A nanobody on a bacterial ArsR-family regulator, mutation by mutation

The target is an ArsR family transcriptional regulator from Bacteria, possibly only one domain of it. Proteins of this family bind DNA, and many respond to metal ions.

Target sequence: MNFEKLMCGIFGKKRYELLKFLCENADENGFIMIKISEIQSALDLSKPTIIATFKFLEEKKLFRRLKNGLYQIYIKEDI

The binder is a nanobody of 113 residues, numbered sequentially along the chain, as the target is.

Starting design: DVQLQASGGGSVQAGGSLRLSCVASQNISNLIFIGWYRQVPGSQRERVALIFKESLIYAGSVEGRFTISRDNAKNSIYLQMNNLKPEDSAVYYCRALSGNDYWGQGTQVTVSS

In its modelled pose, the second binding loop (CDR2) lies over a greasy patch of the target. Binder F52 reaches target F21, I34, I39, A42 and L43, with L50 on A42, I57 on L43 and K53 on F21 and I34. At the patch's edge, E54 and S55 meet target N25, and S55 also bonds to E24. From the framework, R47 forms a salt bridge with target E17 and hydrogen-bonds to the backbone of A42 and L43, while E63 sits near E4, a like charge. The first loop (CDR1) places I32 on E38 and F33 on S41 and A42; the third (CDR3) adds L97, also on E38.

Every structure and outcome here is computed, not measured, so experiments could disagree. Each candidate is compared with the reference, the best design so far, which at first is the starting design.

1. Answer with up, down or flat: how does the I32V/F52E candidate, mutated in CDR1 and CDR2, affect binding?

Prediction: Down, and by a large margin; the reference stays as it is. In the reference, I32 rests on target E38 and F52 fills the patch formed by F21, I34, I39, A42 and L43. The model finds no reliable placement for either new side chain. A likely reason is that E52 would bring a charge into greasy surroundings, though the pair doesn't separate the two mutations.

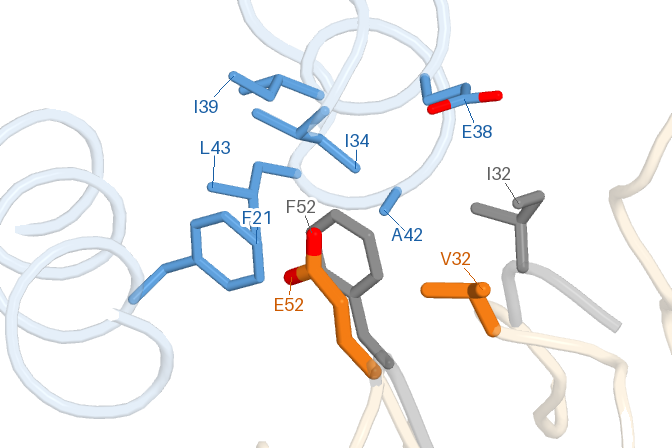
Close-up of I32V/F52E laid onto the earlier design's pose, with old side chains gray, new ones orange and target residues, including F21, I39 and L43, blue. Throughout, dashed lines are the polar contacts of just the one model drawn; only those that persist from model to model count as bonds in the text.

2. Claim: the R95S candidate, mutated in CDR3, binds the target about as well as the reference. True or false?

Prediction: False; it binds far worse, and the reference is unchanged. R95 makes only slight contact with target S41, and S95 has no dependable position in the model. The mutation swaps a long, charged side chain for a short, neutral one, but so small a contact doesn't explain so large a predicted loss.

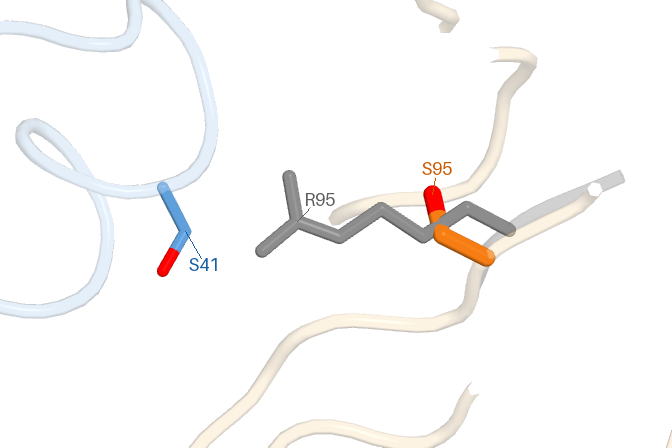
Close-up of R95S, with target residue S41 drawn.

3. With I32V in CDR1 and E54R in CDR2, does the binder hold the target more or less avidly?

Prediction: More avidly, it seems, and this candidate becomes the new reference. V32 still packs against target E38. At position 54 the binder's backbone keeps its hydrogen bond to N25, and the side chain still rests there, while R54 adds a hydrogen bond to the backbone of A26. Replacing a negative charge with a positive one probably suits a site beside target E24, but the two mutations came together and the credit can't be divided.

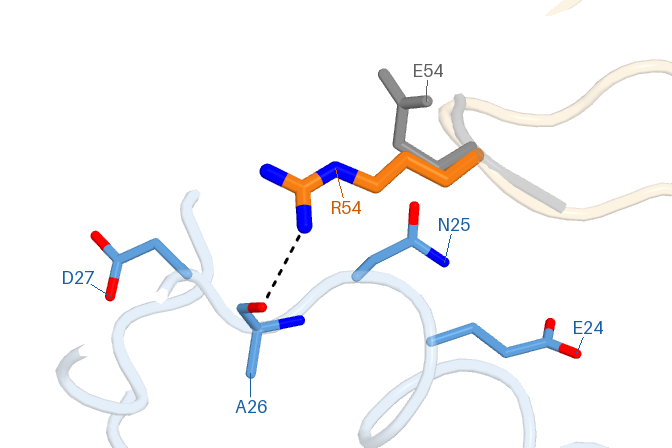
Close-up of E54R, with target residues E24, N25, A26 and D27 drawn.

4. What is the impact of N30S, in CDR1, on the binding strength of this binder?

Prediction: Essentially none, so the reference keeps N30. Neither the asparagine nor the serine has a lasting contact with the target. Elsewhere, R47 loses a hydrogen bond to the backbone of target L43, with no clear predicted cost. Both side chains are small and polar, and the position appears to lie outside the working interface.

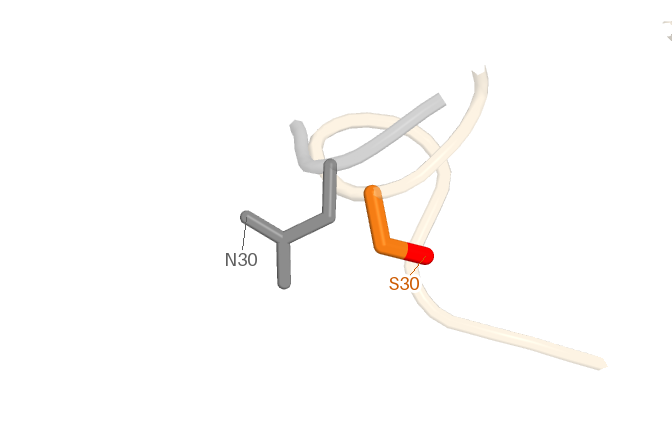
Close-up of N30S, where no target residue is close enough to be drawn.

5. Is binding to the target diminished in the L97Y candidate, mutated in CDR3?

Prediction: No; it is enhanced, and L97Y joins the reference. L97 packs on target E38 alone, whereas Y97 covers both E38 and S41 and hydrogen-bonds to S41. Nearby, R95 gains a hydrogen bond to the backbone of S41, while I57 loses its packing on L43. Tyrosine probably helps because it offers both a broad ring and a polar group at a partly polar edge.

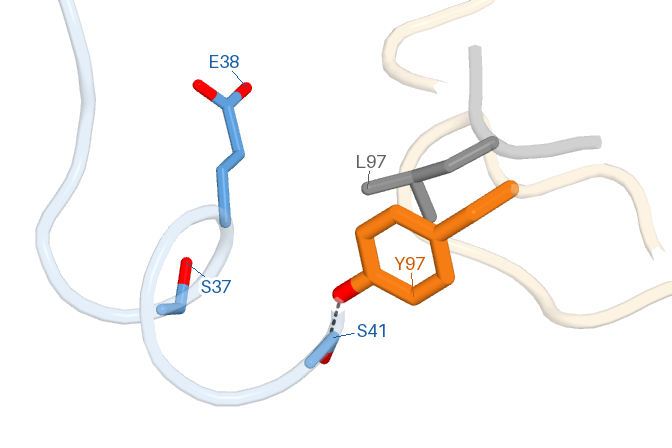
Close-up of L97Y, with target residues S37, E38 and S41 drawn.

6. Up, down or flat: where does F52Y, in CDR2, take binding?

Prediction: Down, a long way, and F52 stays in the reference. Y52 still touches target F21, I34, E38 and A42, and even gains hydrogen bonds to the backbone of E38 and I39. It gives up packing on I39 and L43, however, and Y97 loses its bond to S41. The added polar group is probably a poor fit for this greasy patch, and the new bonds don't make up for it in the model.

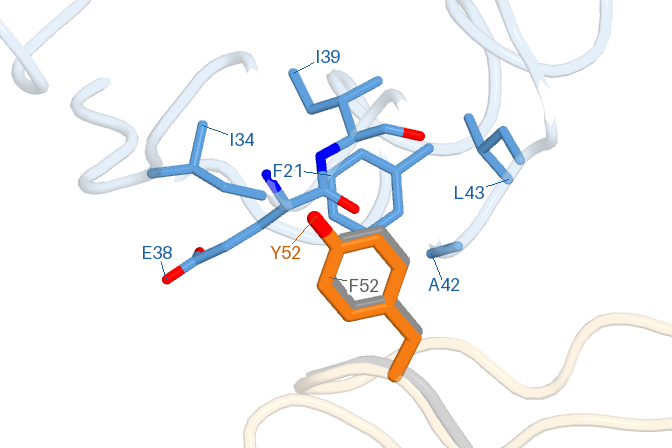
Close-up of F52Y, with target residues F21, I34, E38, I39, A42 and L43 drawn.

7. Claim: the V32Y/R54H candidate and the reference bind the target about equally. True or false?

Prediction: False; the candidate binds far worse and is set aside. Y32 still packs on target E38, and H54 keeps both the packing on N25 and the backbone hydrogen bond there. What disappears is R54's bond to the backbone of A26, along with Y97's bond to S41. Histidine is usually less positively charged than arginine, which may matter near E24, but the larger Y32 could equally be at fault.

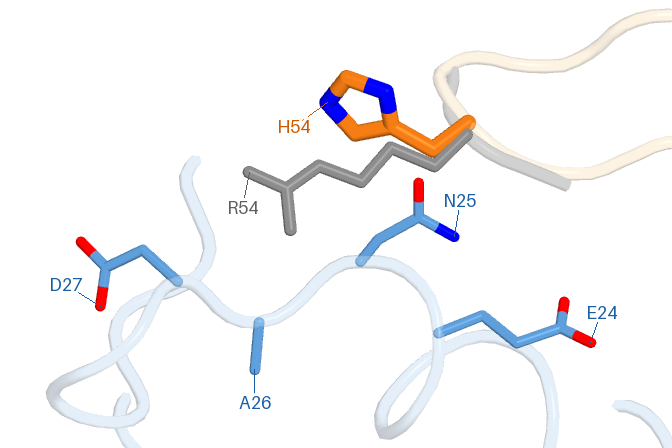
Close-up of R54H, with target residues E24, N25, A26 and D27 drawn.

8. After F52L, in CDR2, does the binder grip the target more or less avidly?

Prediction: Much less avidly, it seems, so F52 remains. The phenylalanine spans target F21, I34, E38, I39, A42 and L43; the leucine keeps only F21, A42 and L43. Leucine is greasy too, so the likely shortfall is size: without an aromatic ring, it covers less of the patch.

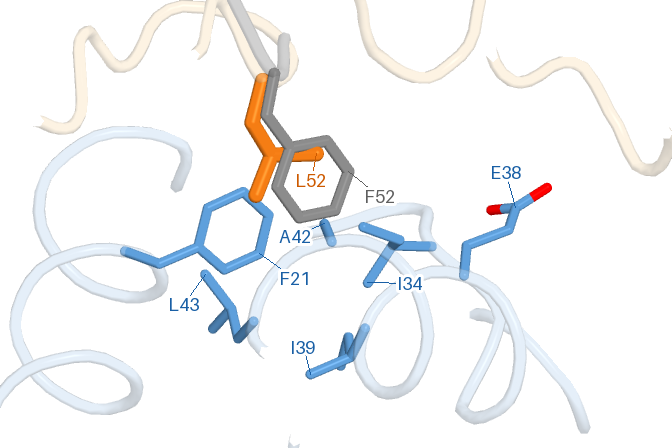
Close-up of F52L, with target residues F21, I34, E38, I39, A42 and L43 drawn.

9. Identify the impact of L50T/F52I, both in CDR2, on binding strength.

Prediction: Binding strength decreases plainly, and the reference stands. T50 hardly meets target A42, which L50 had covered, and I52 holds F21, I34 and A42 but not E38, I39 or L43. R47 and R95 lose hydrogen bonds to the backbone of A42 and S41, and Y97 loses its bond to S41. R54 gains one to the backbone of E24, and I57 now packs on L43. Less greasy surface over the patch is a plausible cause, shared between the two mutations.

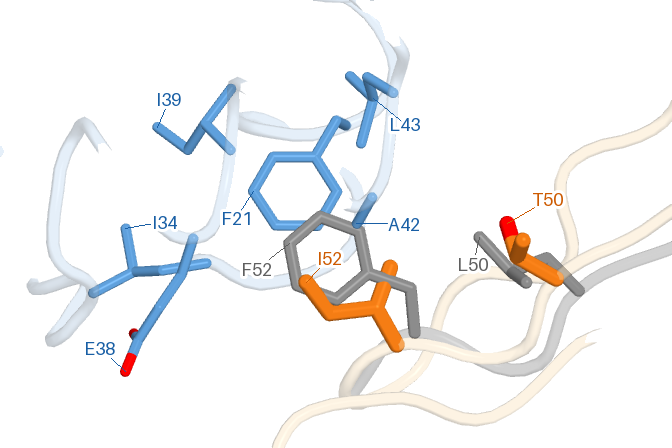
Close-up of L50T/F52I, with target residues F21, I34, E38, I39, A42 and L43 drawn.

10. Is binding diminished in the I57F candidate, mutated near the end of CDR2?

Prediction: No, it is improved, and I57F enters the reference. I57 only grazes target E17 and L43, while F57 packs firmly on E17, K20, F21 and L43. The backbone of neighboring L56 also gains a hydrogen bond to K20. In exchange, K53 and R54 lose hydrogen bonds to the backbone of M33 and A26. The larger aromatic side chain probably gains more through coverage than those bonds were worth.

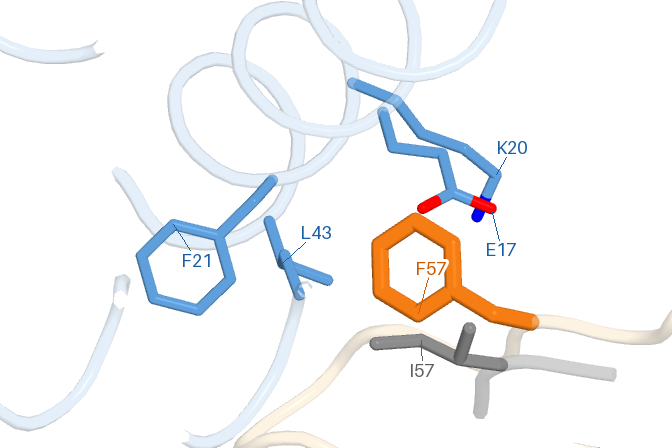
Close-up of I57F, with target residues E17, K20, F21 and L43 drawn.

11. Answer with up, down or flat: what does R95D/Y97S, in CDR3, do to binding?

Prediction: Down, very markedly, with the reference unchanged. Before the change, R95 hydrogen-bonds to the backbone of target S41, while Y97 packs on E38 and S41 and bonds to S41. Neither replacement settles into a trustworthy position. Together they reverse a charge and remove an aromatic ring, a likely reason for the loss, but their shares can't be told apart.

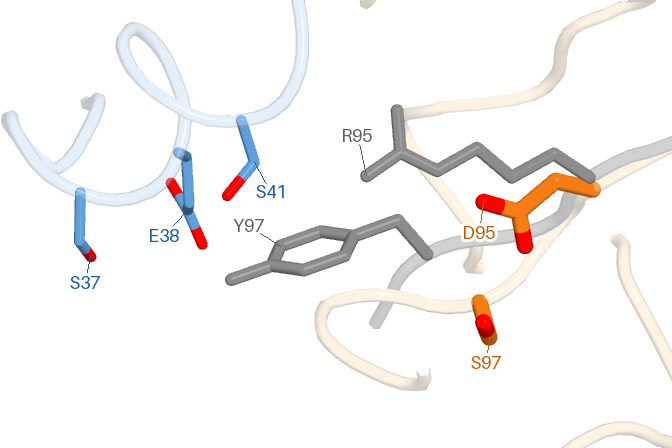
Close-up of R95D/Y97S laid onto the earlier design's pose, with target residues S37, E38 and S41 drawn.

12. Claim: with F57L, in CDR2, the binder does as well as the reference. True or false?

Prediction: False; it does far worse, and F57 is kept. L57 touches only target L43, giving up E17, K20 and F21, and the L56 backbone bond to K20 goes as well. R54 regains its hydrogen bond to the backbone of A26, without rescuing the prediction. Leucine is greasy but smaller and not aromatic, which probably leaves too little coverage.

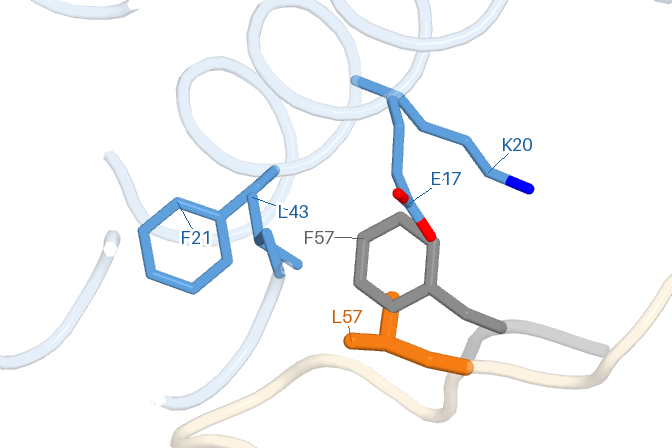
Close-up of F57L, with target residues E17, K20, F21 and L43 drawn.

13. Does V32L/F57S, spanning CDR1 and CDR2, make the binder more or less avid?

Prediction: Far less avid, it seems, and neither mutation is carried forward. L32 still packs on target E38. S57 keeps F21 and gains a hydrogen bond to E24, but loses E17, K20 and L43. The whole pose shifts: E46 forms a salt bridge with K13, while F52 loses I39 and L43. Serine's small, polar side chain probably can't replace the ring, although L32 may contribute.

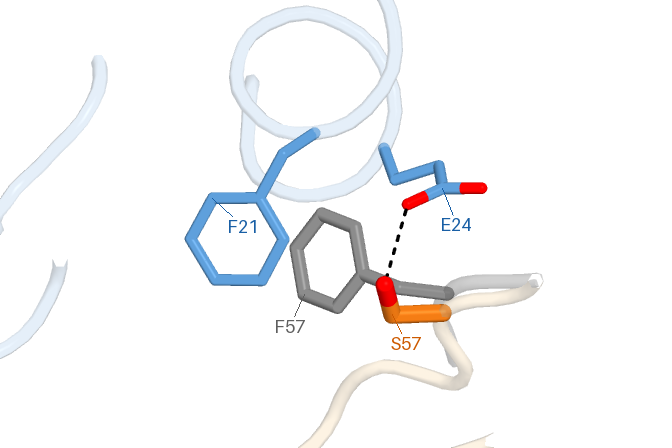
Close-up of F57S with the old binder laid onto the new pose, showing target residues F21 and E24.

14. What happens to binding strength with F52S, in CDR2?

Prediction: It falls steeply, and the reference holds. S52 retains target F21 and gains a hydrogen bond to N25, but loses I34, I39, A42 and L43. The pose moves, and V32 comes away from E38. A small, polar side chain probably leaves the greasy patch largely uncovered.

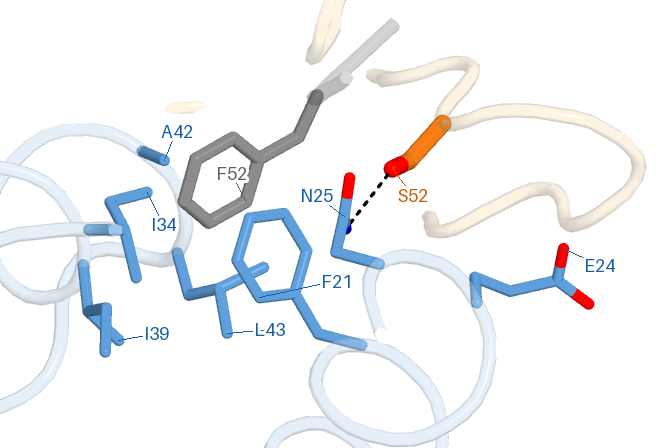
Close-up of F52S, with target residues F21, E24, N25, I34, I39, A42 and L43 drawn.

15. Is binding to the target diminished in the F52Y/Y97L candidate, which changes CDR2 and CDR3?

Prediction: Yes, severely, so both aromatic residues stay in the reference. F52 had covered target F21, I34, I39, A42 and L43, and Y97 had packed on E38 and S41 with a bond to S41. The model places neither new side chain with confidence. A polar group at 52 and the loss of one at 97 both plausibly hurt, in unknown proportion.

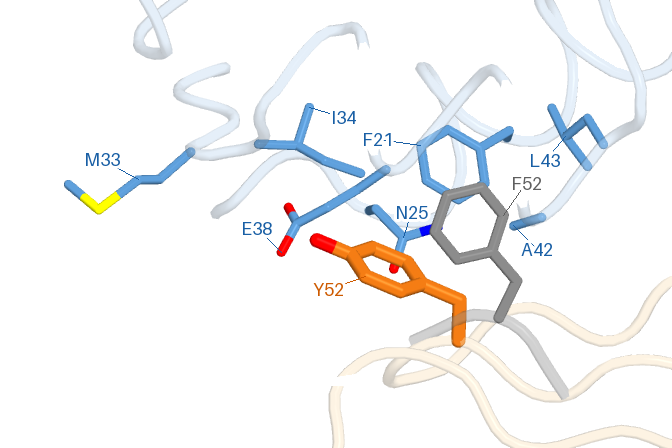
Close-up of F52Y, with target residues F21, N25, M33, I34, E38, A42 and L43 drawn.

16. Up, down or flat: how does K53G, in CDR2, affect binding?

Prediction: Flat, or close to it, and the reference keeps K53. The lysine packs on target F21 and I34, while the glycine, with no side chain to speak of, only brushes F21 and N25. The lysine's contacts apparently add little to predicted strength.

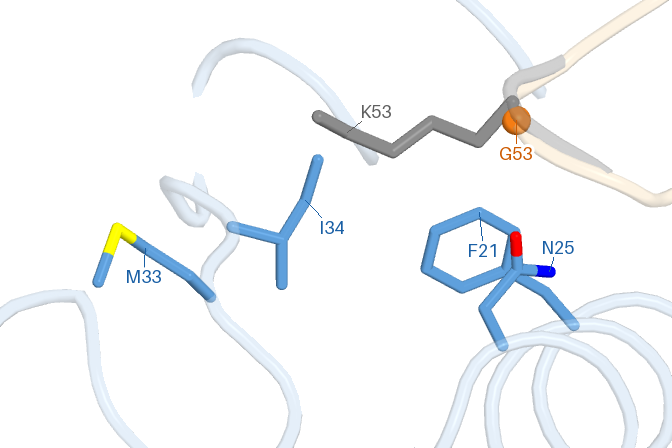
Close-up of K53G, with target residues F21, N25, M33 and I34 drawn.

17. Claim: the R54K candidate, mutated in CDR2, binds about as well as the reference. True or false?

Prediction: True, about equally, and the reference retains R54. K54 still packs on target N25, and the backbone hydrogen bond there remains. Both side chains are long and positively charged, which probably explains why they are interchangeable here.

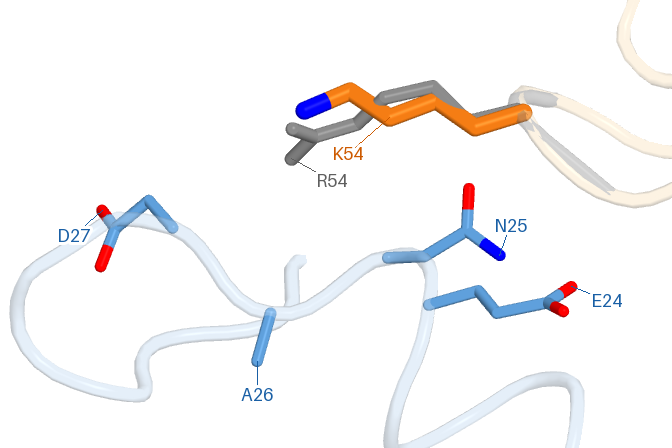
Close-up of R54K, with target residues E24, N25, A26 and D27 drawn.

The overall best is therefore the reference that emerged from candidate 10, carrying I32V, E54R, L97Y and I57F. Its binding is predicted to be far stronger than that of the starting design.

Final design: DVQLQASGGGSVQAGGSLRLSCVASQNISNLVFIGWYRQVPGSQRERVALIFKRSLFYAGSVEGRFTISRDNAKNSIYLQMNNLKPEDSAVYYCRAYSGNDYWGQGTQVTVSS

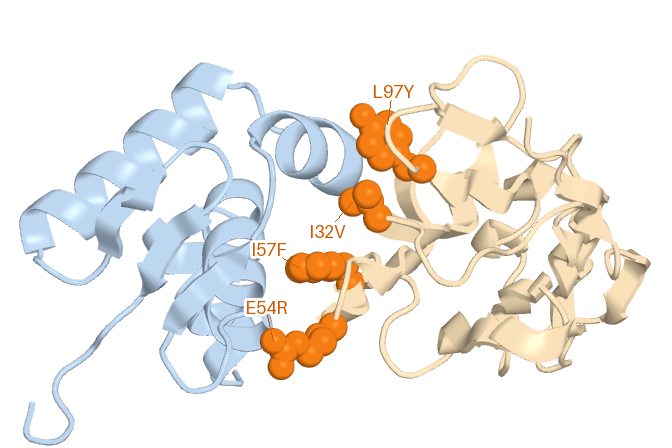
The whole final complex, with the target pale blue, the binder pale orange and the side chains that differ from the start shown as orange spheres.

What the predictions favor is a binder that covers the target's greasy patch with aromatic rings. Position 52 matters most clearly: phenylalanine beats tyrosine, leucine and serine in single changes, and glutamate and isoleucine also fare worse in pairs. Greasiness alone is not enough there, nor do extra hydrogen bonds compensate. Position 57 also wants phenylalanine, which outdoes isoleucine and leucine beside target E17, K20, F21 and L43.

Near target E38 and S41, tyrosine at 97 is favored over leucine, and arginine at 95 is best left alone, though its contacts don't fully explain why. At 54, a long, positive side chain looks suitable: arginine and lysine are equivalent, while the evidence against glutamate and histidine comes only from paired mutations. Position 32 was likewise changed only in pairs, so valine is acceptable but not proven best. L50 is worth keeping on similarly shared evidence.

Positions 30 and 53 seem tolerant. R47 and S55 make polar contacts worth preserving, and E63, close to target E4, is a possible weak spot, but none of these three was tested. Above all, the predictions advise against placing small, polar or charged side chains in the greasy patch.